Fitting a minibinder to a bacterial response regulatory domain

How does a small protein grip a surface that is both oily and charged? The target, a bacterial response regulatory domain-containing protein, offers methionine, valine and proline side chains among glutamates, arginines and lysines. A binder has to shield the former from water without stranding the latter. Our starting point is a helical minibinder of 78 residues. All structures and effects on binding here are computed estimates, untested by experiment.

Target sequence: MARILVIDDDIQICEMLSQMLQKEGFEVAYAENGIKAGRIYRAIFVDLVITDIIMPDKEGLETIVELRRDFPDIKIIAISGGGRVGPEPYLKMAKSMGAMFTFVKPIDRGELVDAIHKALGSEKK

Starting binder: SKKRERINYFLATVMYLLVKKKGMDYEETMALANNQTYDTVLAAAKKHGATKAVELIKAYQKDPNDELMDKLRELLRQ

Predicted starting complex, target first:
Amino acid sequence: MARILVIDDDIQICEMLSQMLQKEGFEVAYAENGIKAGRIYRAIFVDLVITDIIMPDKEGLETIVELRRDFPDIKIIAISGGGRVGPEPYLKMAKSMGAMFTFVKPIDRGELVDAIHKALGSEKK
Amino acid sequence: SKKRERINYFLATVMYLLVKKKGMDYEETMALANNQTYDTVLAAAKKHGATKAVELIKAYQKDPNDELMDKLRELLRQ
Repeated sequence: MARILVIDDDIQICEMLSQMLQKEGFEVAYAENGIKAGRIYRAIFVDLVITDIIMPDKEGLETIVELRRDFPDIKIIAISGGGRVGPEPYLKMAKSMGAMFTFVKPIDRGELVDAIHKALGSEKK
Repeated sequence: SKKRERINYFLATVMYLLVKKKGMDYEETMALANNQTYDTVLAAAKKHGATKAVELIKAYQKDPNDELMDKLRELLRQ
């Protein structure tokens, strides 16, 4: 059973994603920021991280930078929401930093679940 | 490859520094994201007066290593 860590400062998004992914058979933890996310990742061996990369303080991309430093093999799916200012350059930067897949909110459930399975399958051997 | 991943990670972190610290706008960021190379990112760093980033880019191109990446992360946190 795979364990997913959701990083988002919006608790309603965390709860919604947790319920959705739990129904798909995943164990889910969530963190409101990168510091807590790092502590959880060390404690419980997370298989994949889903992180929001556009937050008011731009902390999401810094979260990817620090997670990749501490956990070089970490699997990351980056999501972007908010604002009509296009998220595309931030998603491209996340991809260059090692995110395996990127999404723009609102997230299609089927596309997210498919991306999770692809990400988990890339290293199951 | 791992080498390409290390270079991409470094260059993307420089681009993020230019957005966060130097106010690089959306159009320039998108152009760099679509053509991310040592040459294009170095030129952007020079254009924006990011002198320490310029030095790190040149050094990283010569010898990619974790110490230089740590220095870049330190610049980002300032």

Each step edits the binder and is compared with the best design so far.

We begin in the binder's first helix, where Asn8 rests on target Ser96, and Ala12 on target Ser96 and Met97. Would Asn8Thr/Ala12Asp be predicted to bind better or worse than the starting design?

Result: Far worse. No reliable bound arrangement emerges. Burying a carboxylate against methionine is a plausible cause, though the threonine may contribute.

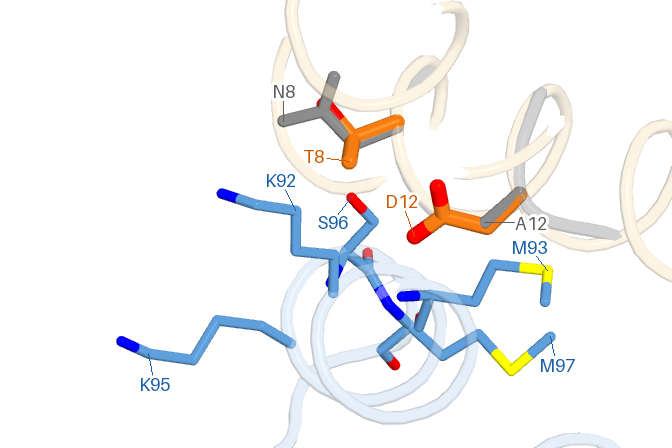
Ala12Asp and Asn8Thr overlaid on the earlier pose near target Ser96 and Met97, with old side chains gray, new ones orange and target residues blue. Each close-up shows one of several predicted models, with close polar atoms joined by dashes; the discussion ignores those that don't recur across predictions.

Binder Asp25 lies in a loop with no steady target contact, while Asp70, in the fifth helix, forms a salt bridge with target Arg69. How should we rate Asp25Glu/Asp70Glu: better binder, worse binder or equivalent?

Result: A better binder, by prediction, and we carry both edits forward. Glu70 keeps the bridge and Glu25 still has no steady partner, so the contacts do not explain the gain.

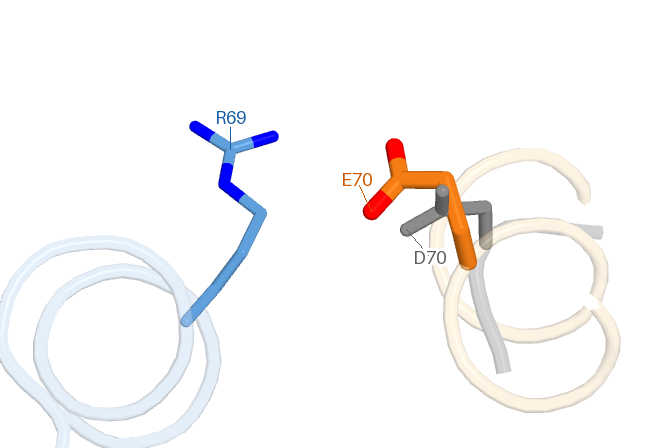
Asp70Glu beside target Arg69.

In the binder's second helix, Tyr26 lies against target Val85 and Pro89, and Asn34 hydrogen-bonds to target Lys92. Farther along, Glu70 pairs with target Arg69. What does Tyr26Arg/Asn34Asp/Glu70Asp do to predicted affinity?

Result: Reduces it sharply. The binder cannot be placed with confidence, leaving no contacts to tell us which edit, or which combination, is responsible.

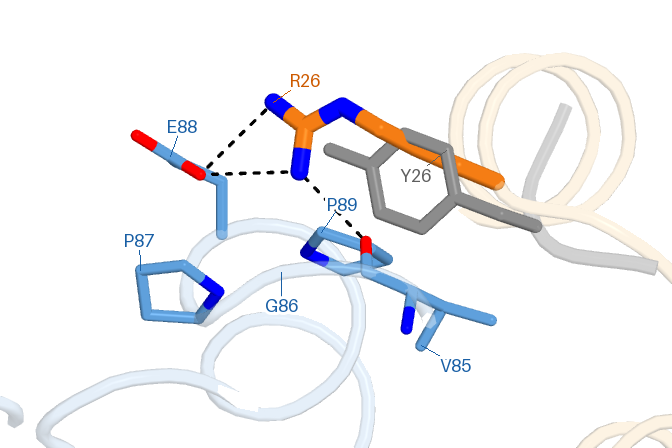
Tyr26Arg near target Val85, Glu88 and Pro89.

Binder Ala33, also in the second helix, touches target Pro89 and Lys92, and Glu70 still bridges to target Arg69. Weaker or stronger: the binder with Ala33Leu/Glu70Asp?

Result: Weaker, in the model. Leu33 reaches target Met93, but binder Met15 loses that residue, binder Thr29 loses target Pro89, and Asp70 only grazes target Arg69. The leucine may crowd out its neighbors, although either edit could be costly.

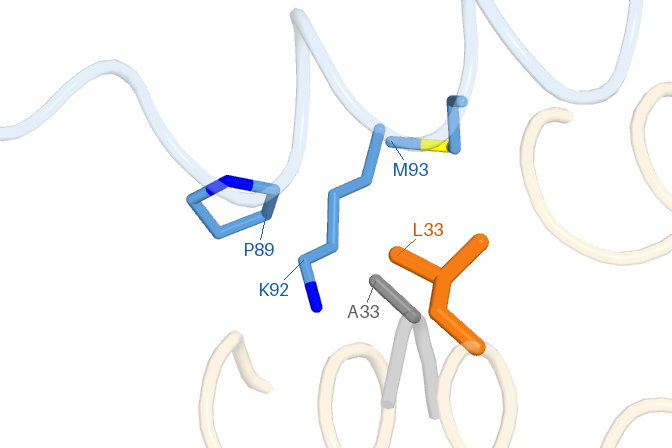
Ala33Leu with target Pro89, Lys92 and Met93.

Binder Tyr9, in the first helix, packs against target Val65, Arg68 and Met97 and hydrogen-bonds to the backbone of Val65. Arg73, in the fifth, leans on target Val65 and Arg69. Does Tyr9Glu/Arg73Leu loosen the predicted hold?

Result: Yes, the hold is reduced. Leu73 keeps the arginine's partners, but Glu9 gives up target Val65 and Arg68. A short, charged side chain probably covers this largely nonpolar patch poorly.

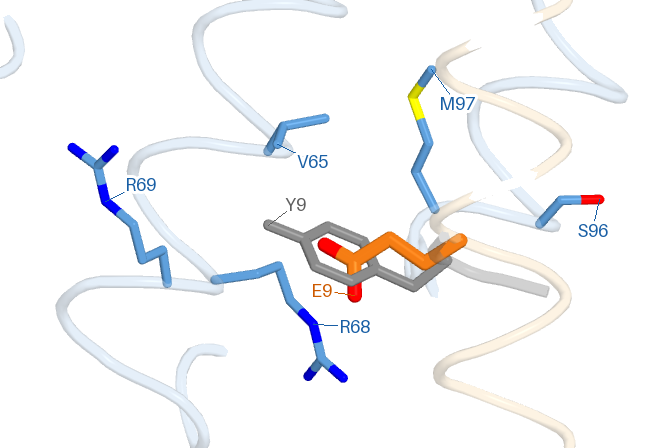
Tyr9Glu near target Val65, Arg68 and Met97.

With Tyr9 again on that patch, add the binder's Met15, which touches target Met93, and Met24, a loop residue without a steady partner. Would Tyr9Met/Met15Ile/Met24Leu be expected to bind better or worse?

Result: Far worse. Met9 preserves the packing without the tyrosine's hydrogen bonds, Ile15 still meets target Met93, and Leu24 makes a backbone hydrogen bond to target Arg84. Elsewhere, binder Ala12, Thr13 and Tyr26 lose contacts, suggesting a shifted fit that we cannot assign to one edit.

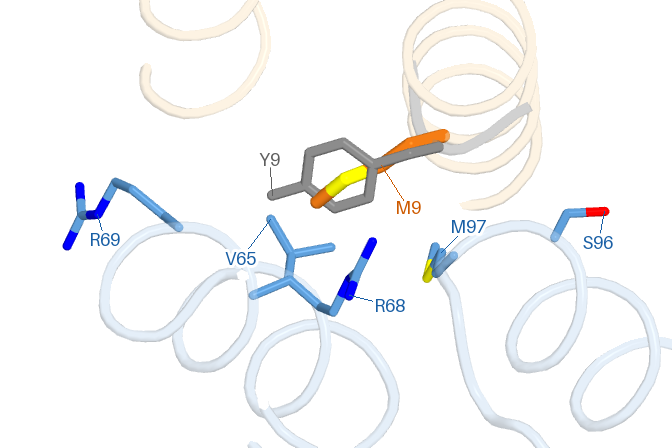
Tyr9Met near target Val65, Arg68 and Met97.

Binder Tyr26 and Ala33 share target Pro89, the first also touching target Val85 and the second target Lys92. Is Tyr26Arg/Ala33Leu a better, worse or equivalent binder?

Result: A much worse one, by prediction, with no dependable model of the complex. Changing two residues around the same proline may disturb how the second helix sits.

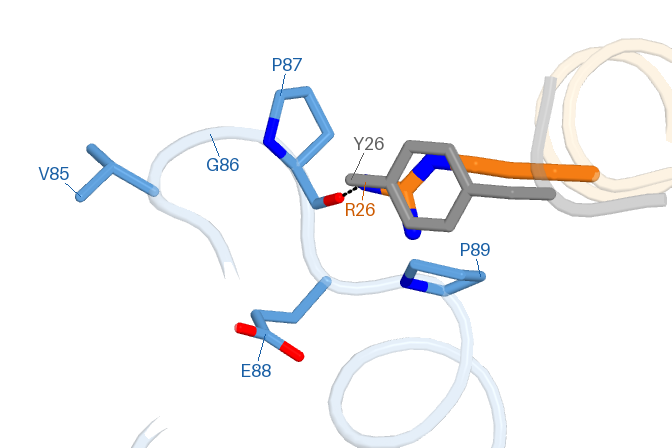
Tyr26Arg beside the target stretch from Val85 to Pro89.

Binder Tyr9 covers the target's Val65 patch, Ala33 meets target Pro89 and Lys92, and Ala59, in the fourth helix, has no steady contact. What does Tyr9Met/Ala33Leu/Ala59Gly do to computed affinity?

Result: Lowers it greatly. Met9 packs much as the tyrosine did, while Leu33 again gains target Met93 as binder Met15 loses it. Binder Arg73 gains a salt bridge to target Glu66, but Lys20 loses its bridge to target Glu62. Crowding may be at work, and glycine can also destabilize a helix.

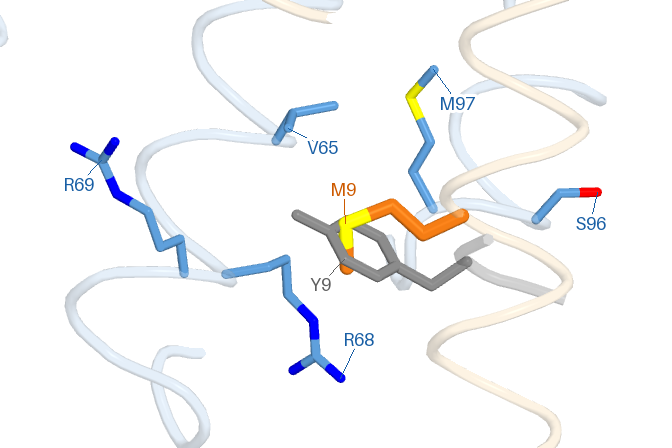
Tyr9Met with target Val65, Arg68 and Met97.

Binder Thr13, in the first helix, and Arg73 both touch target Val65, and the loop residue Gln36 hydrogen-bonds to target Ser96. Weaker or stronger with Thr13Phe/Gln36Thr/Arg73Gln?

Result: Predicted to be far weaker, with no convincing bound position. The phenyl ring may not fit, or the shorter threonine may miss the serine, but these remain guesses.

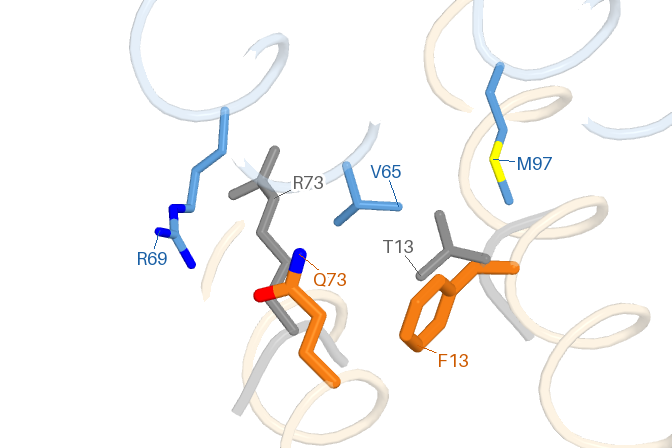
Arg73Gln and Thr13Phe near target Val65, Arg69 and Met97.

Near binder Tyr9 and its Val65 patch, Tyr16 packs against target Leu61, Glu62 and Met97 and hydrogen-bonds to the backbone of target Lys58. Binder Leu76, in the fifth helix, just brushes target Glu62. Does Tyr9Lys/Tyr16Ser/Leu76Met reduce the modeled grip?

Result: Yes, severely, and the binder's placement becomes uncertain. Replacing both rings with polar side chains probably removes much of the nonpolar cover that the first helix provides.

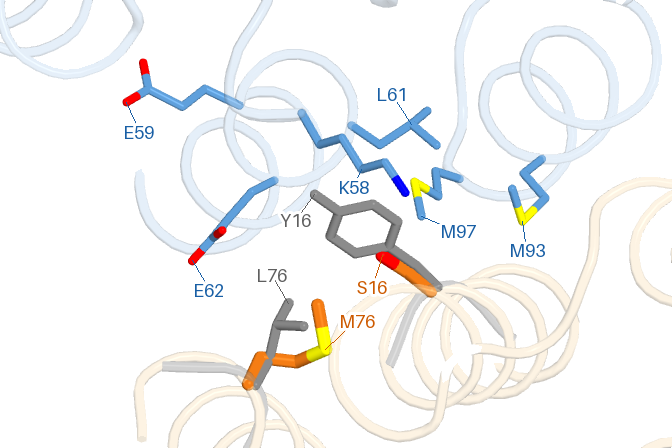
Tyr16Ser and Leu76Met overlaid on the earlier pose near target Leu61, Glu62 and Met97.

Binder Met24 has no lasting contact with the target. Would Met24Leu alone be predicted to bind better or worse?

Result: Worse. Leu24 finds no steady partner either, and binder Tyr16 even gains a hydrogen bond to target Glu59. The contacts do not account for the loss; perhaps methionine helps shape the binder's loop.

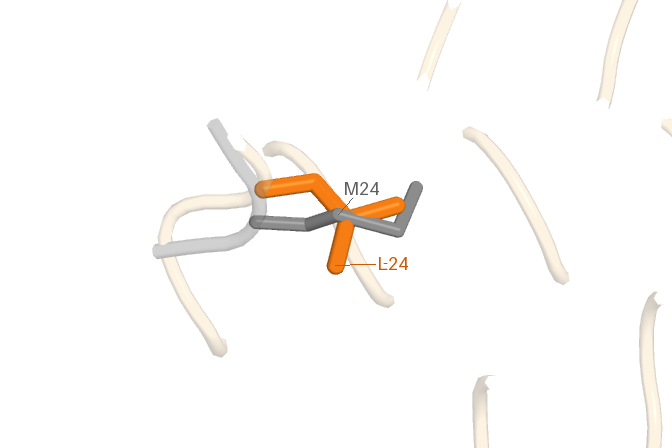
Met24Leu, with no target residue close enough to draw.

Binder Lys20, in the first helix, and Arg77, in the fifth, form salt bridges with target Glu62 and Glu66 respectively, although Arg77 also lies near the like-charged target Arg69. Ala33 sits on target Pro89 and Lys92. How does Lys20Arg/Ala33Leu/Arg77Gln rate as a binder?

Result: Far worse, by prediction, and no trustworthy complex forms in the model. Glutamine cannot maintain a salt bridge, and Leu33 is again a suspect, but their effects are not separated.

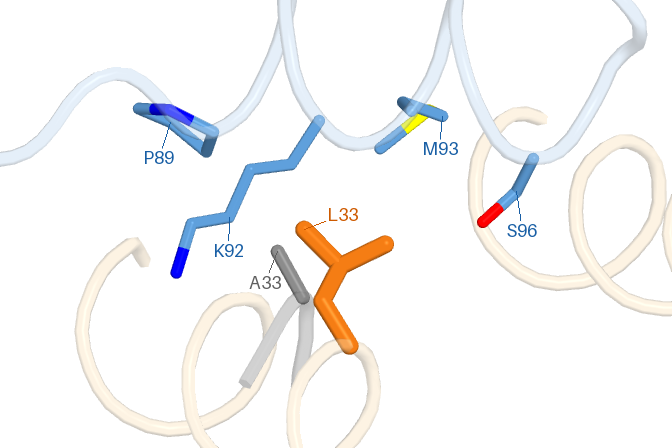
Ala33Leu near target Pro89, Lys92 and Met93.

Now pair binder Met24, which lacks a steady partner, with Ala33, on target Pro89 and Lys92. What does Met24Leu/Ala33Leu do to expected affinity?

Result: Reduces it greatly, a larger drop than with Met24Leu alone, which implicates Leu33. It reaches target Met93 while binder Met15 loses that residue and Thr29 loses target Pro89. A larger side chain seems to displace useful packing.

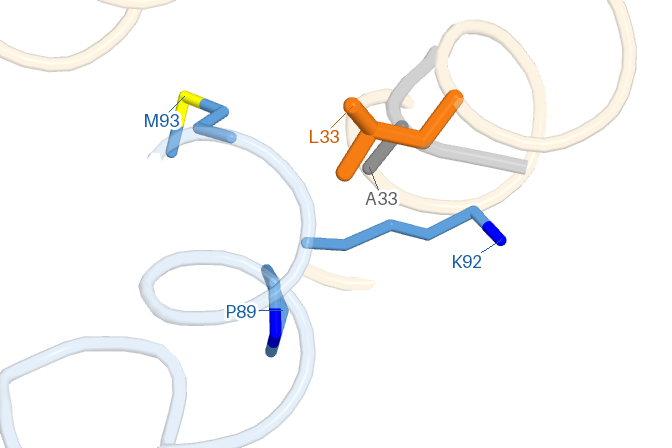
Ala33Leu against target Pro89, Lys92 and Met93.

Binder Tyr9 and Ala12 share target Met97, with Ala12 also touching target Ser96, and Arg77 pairs with target Glu66. Weaker or stronger: Tyr9Met/Ala12Ile/Arg77His?

Result: Much weaker, as modeled, with no settled binding position. Isoleucine is nonpolar, so if position 12 is responsible, size may matter there as well as charge. Histidine is also an unreliable partner for glutamate.

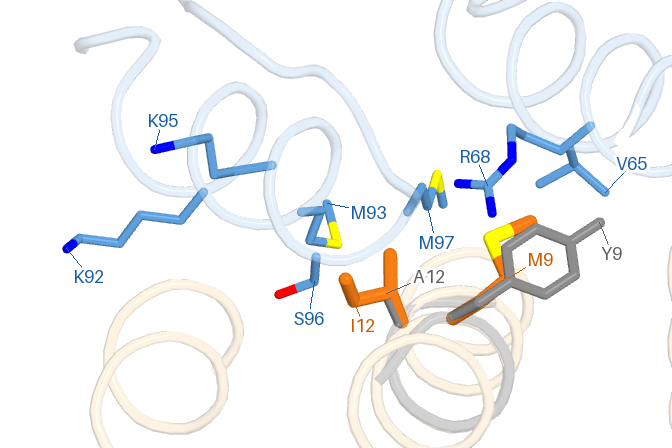
Tyr9Met and Ala12Ile overlaid on the earlier pose near target Val65, Ser96 and Met97.

Binder Arg4, early in the first helix, has no steady contact. Asn34 hydrogen-bonds to target Lys92, and Arg73 lies against target Val65 and Arg69. Does Arg4Glu/Asn34Asp/Arg73Met loosen the predicted hold?

Result: No, the hold becomes firmer, and all three edits are kept. Asp34 forms a salt bridge with target Lys92, Met73 packs on target Val65 and Glu66, and Glu4 remains unpartnered. Binder Tyr9 gains a hydrogen bond to the backbone of target Arg69. Each edit makes the binder less positive, which may suit the target's basic residues, but the credit is shared.

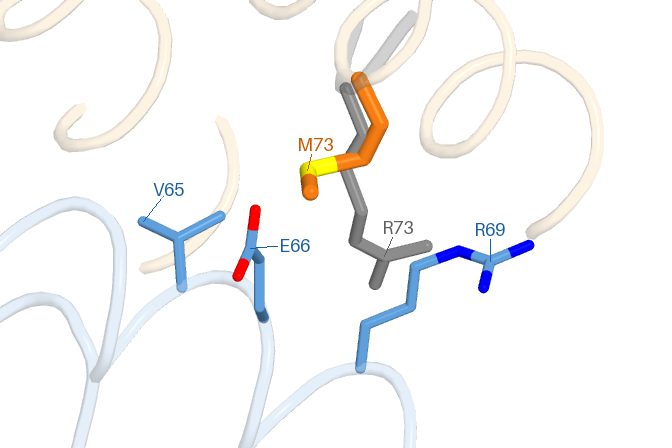
Arg73Met with target Val65, Glu66 and Arg69.

In this updated design, binder Glu70 still pairs with target Arg69. Would Glu70Asp be expected to bind better or worse than the best design so far?

Result: Better, and we keep it. The salt bridge persists, so the contacts offer no explanation. Aspartate here earlier accompanied losses, alongside other edits, so the preferred length may depend on its surroundings.

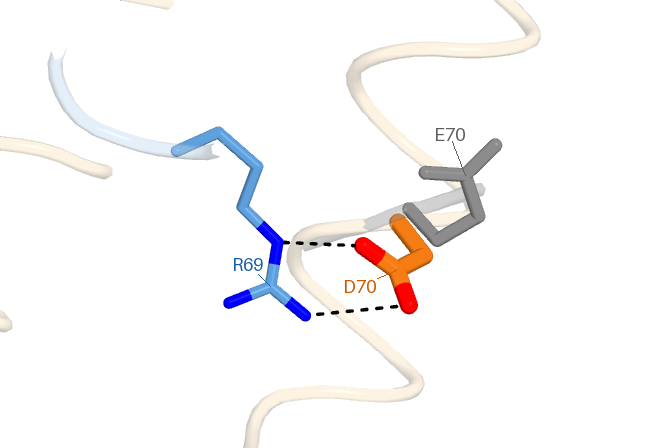
Glu70Asp beside target Arg69.

Along the binder's first helix, Glu5 skims target Ser96, Asn8 rests on it, and Ala12 touches both it and target Met97. Is Glu5Asn/Asn8His/Ala12Phe better, worse or equivalent?

Result: Far worse, by prediction, with no credible docking. Aspartate, isoleucine and phenylalanine at position 12 have all accompanied this outcome. That suggests a tight space, although none was tried alone.

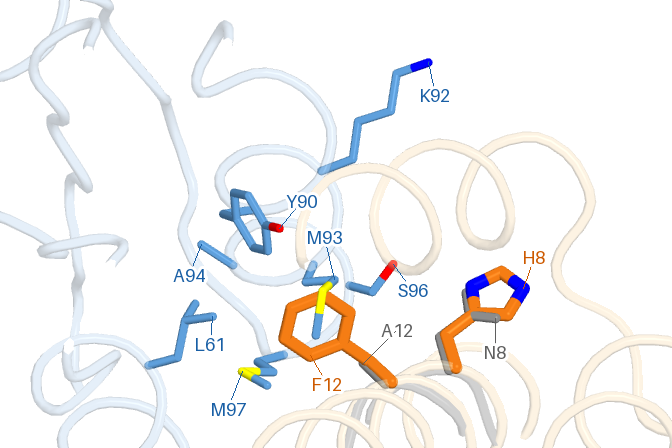
Ala12Phe and Asn8His overlaid on the earlier pose near target Met93, Ser96 and Met97.

Binder Tyr9 packs on target Val65, Arg68 and Met97. Tyr26 now spans target Val85, Gly86, Pro89 and Tyr90, hydrogen-bonding to the Gly86 backbone, while the binder's Lys58, in the fourth helix, has no steady contact. What does Tyr9Met/Tyr26Arg/Lys58Glu do to predicted affinity?

Result: Raises it, and these edits are kept. Met9 packs on target Val65, Arg69 and Met97. Arg26 retains target Val85 and Pro89, hydrogen-bonds to the Val85 backbone and forms a salt bridge with target Glu88. Glu58 has no steady partner, but binder Glu5 gains a bridge to target Arg68, while Thr13, Tyr16 and Ala33 shed some packing. The new charge pairs may outweigh those losses. Both Met9 and Arg26 appeared in poorer variants, so their value probably depends on the accompanying residues.

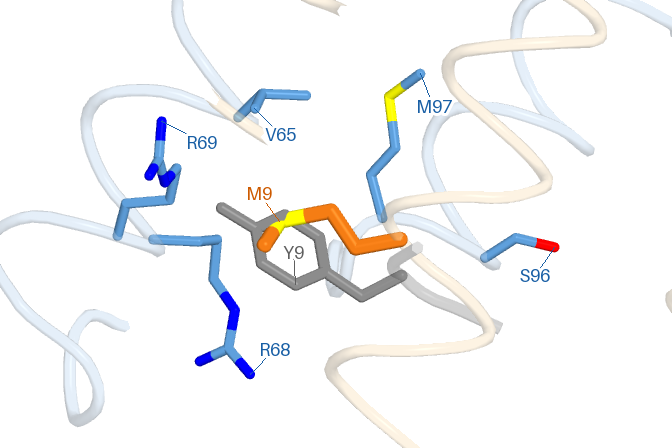
Tyr9Met against target Val65, Arg69 and Met97.

That design is the overall best, predicted to bind far better than the start, with a confidently modeled interface. It carries Arg4Glu/Tyr9Met/Asp25Glu/Tyr26Arg/Asn34Asp/Lys58Glu/Arg73Met, and position 70 has returned to aspartate.

Final binder: SKKEERINMFLATVMYLLVKKKGMEREETMALADNQTYDTVLAAAKKHGATKAVELIEAYQKDPNDELMDKLMELLRQ

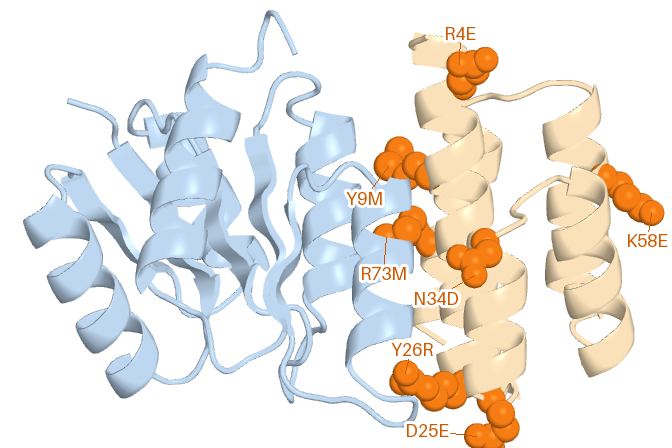
The whole final complex, with the target pale blue, the binder pale orange and side chains that differ from the start as orange spheres.

So what does this target want? The predictions favor a nonpolar center: binder Met9 and Met73 on target Val65, Met15 on target Met93, Tyr16 across target Leu61, Tyr90 and Met93, and Val19 on target Val85 and Tyr90. Binder Thr29 and Met30 cover target Pro89. Small residues appear best at binder positions 12 and 33, where alanines meet target Met97 and Lys92.

Around that center, the predictions favor complementary charges. Binder Glu5, Glu25 and Asp34 pair with target Arg68, Arg84 and Lys92 respectively, and binder Asp66 and Asp70 with target Arg69. Binder Lys20 and Arg77 meet the target's acidic Glu62, Arg77 also reaching Glu66, while Arg26 both packs and pairs with target Glu88.

They disfavor leucine at binder positions 24 and 33 and, less certainly because those edits came in groups, bulk or charge at 12, charge at 9 and loss of the ring at 16.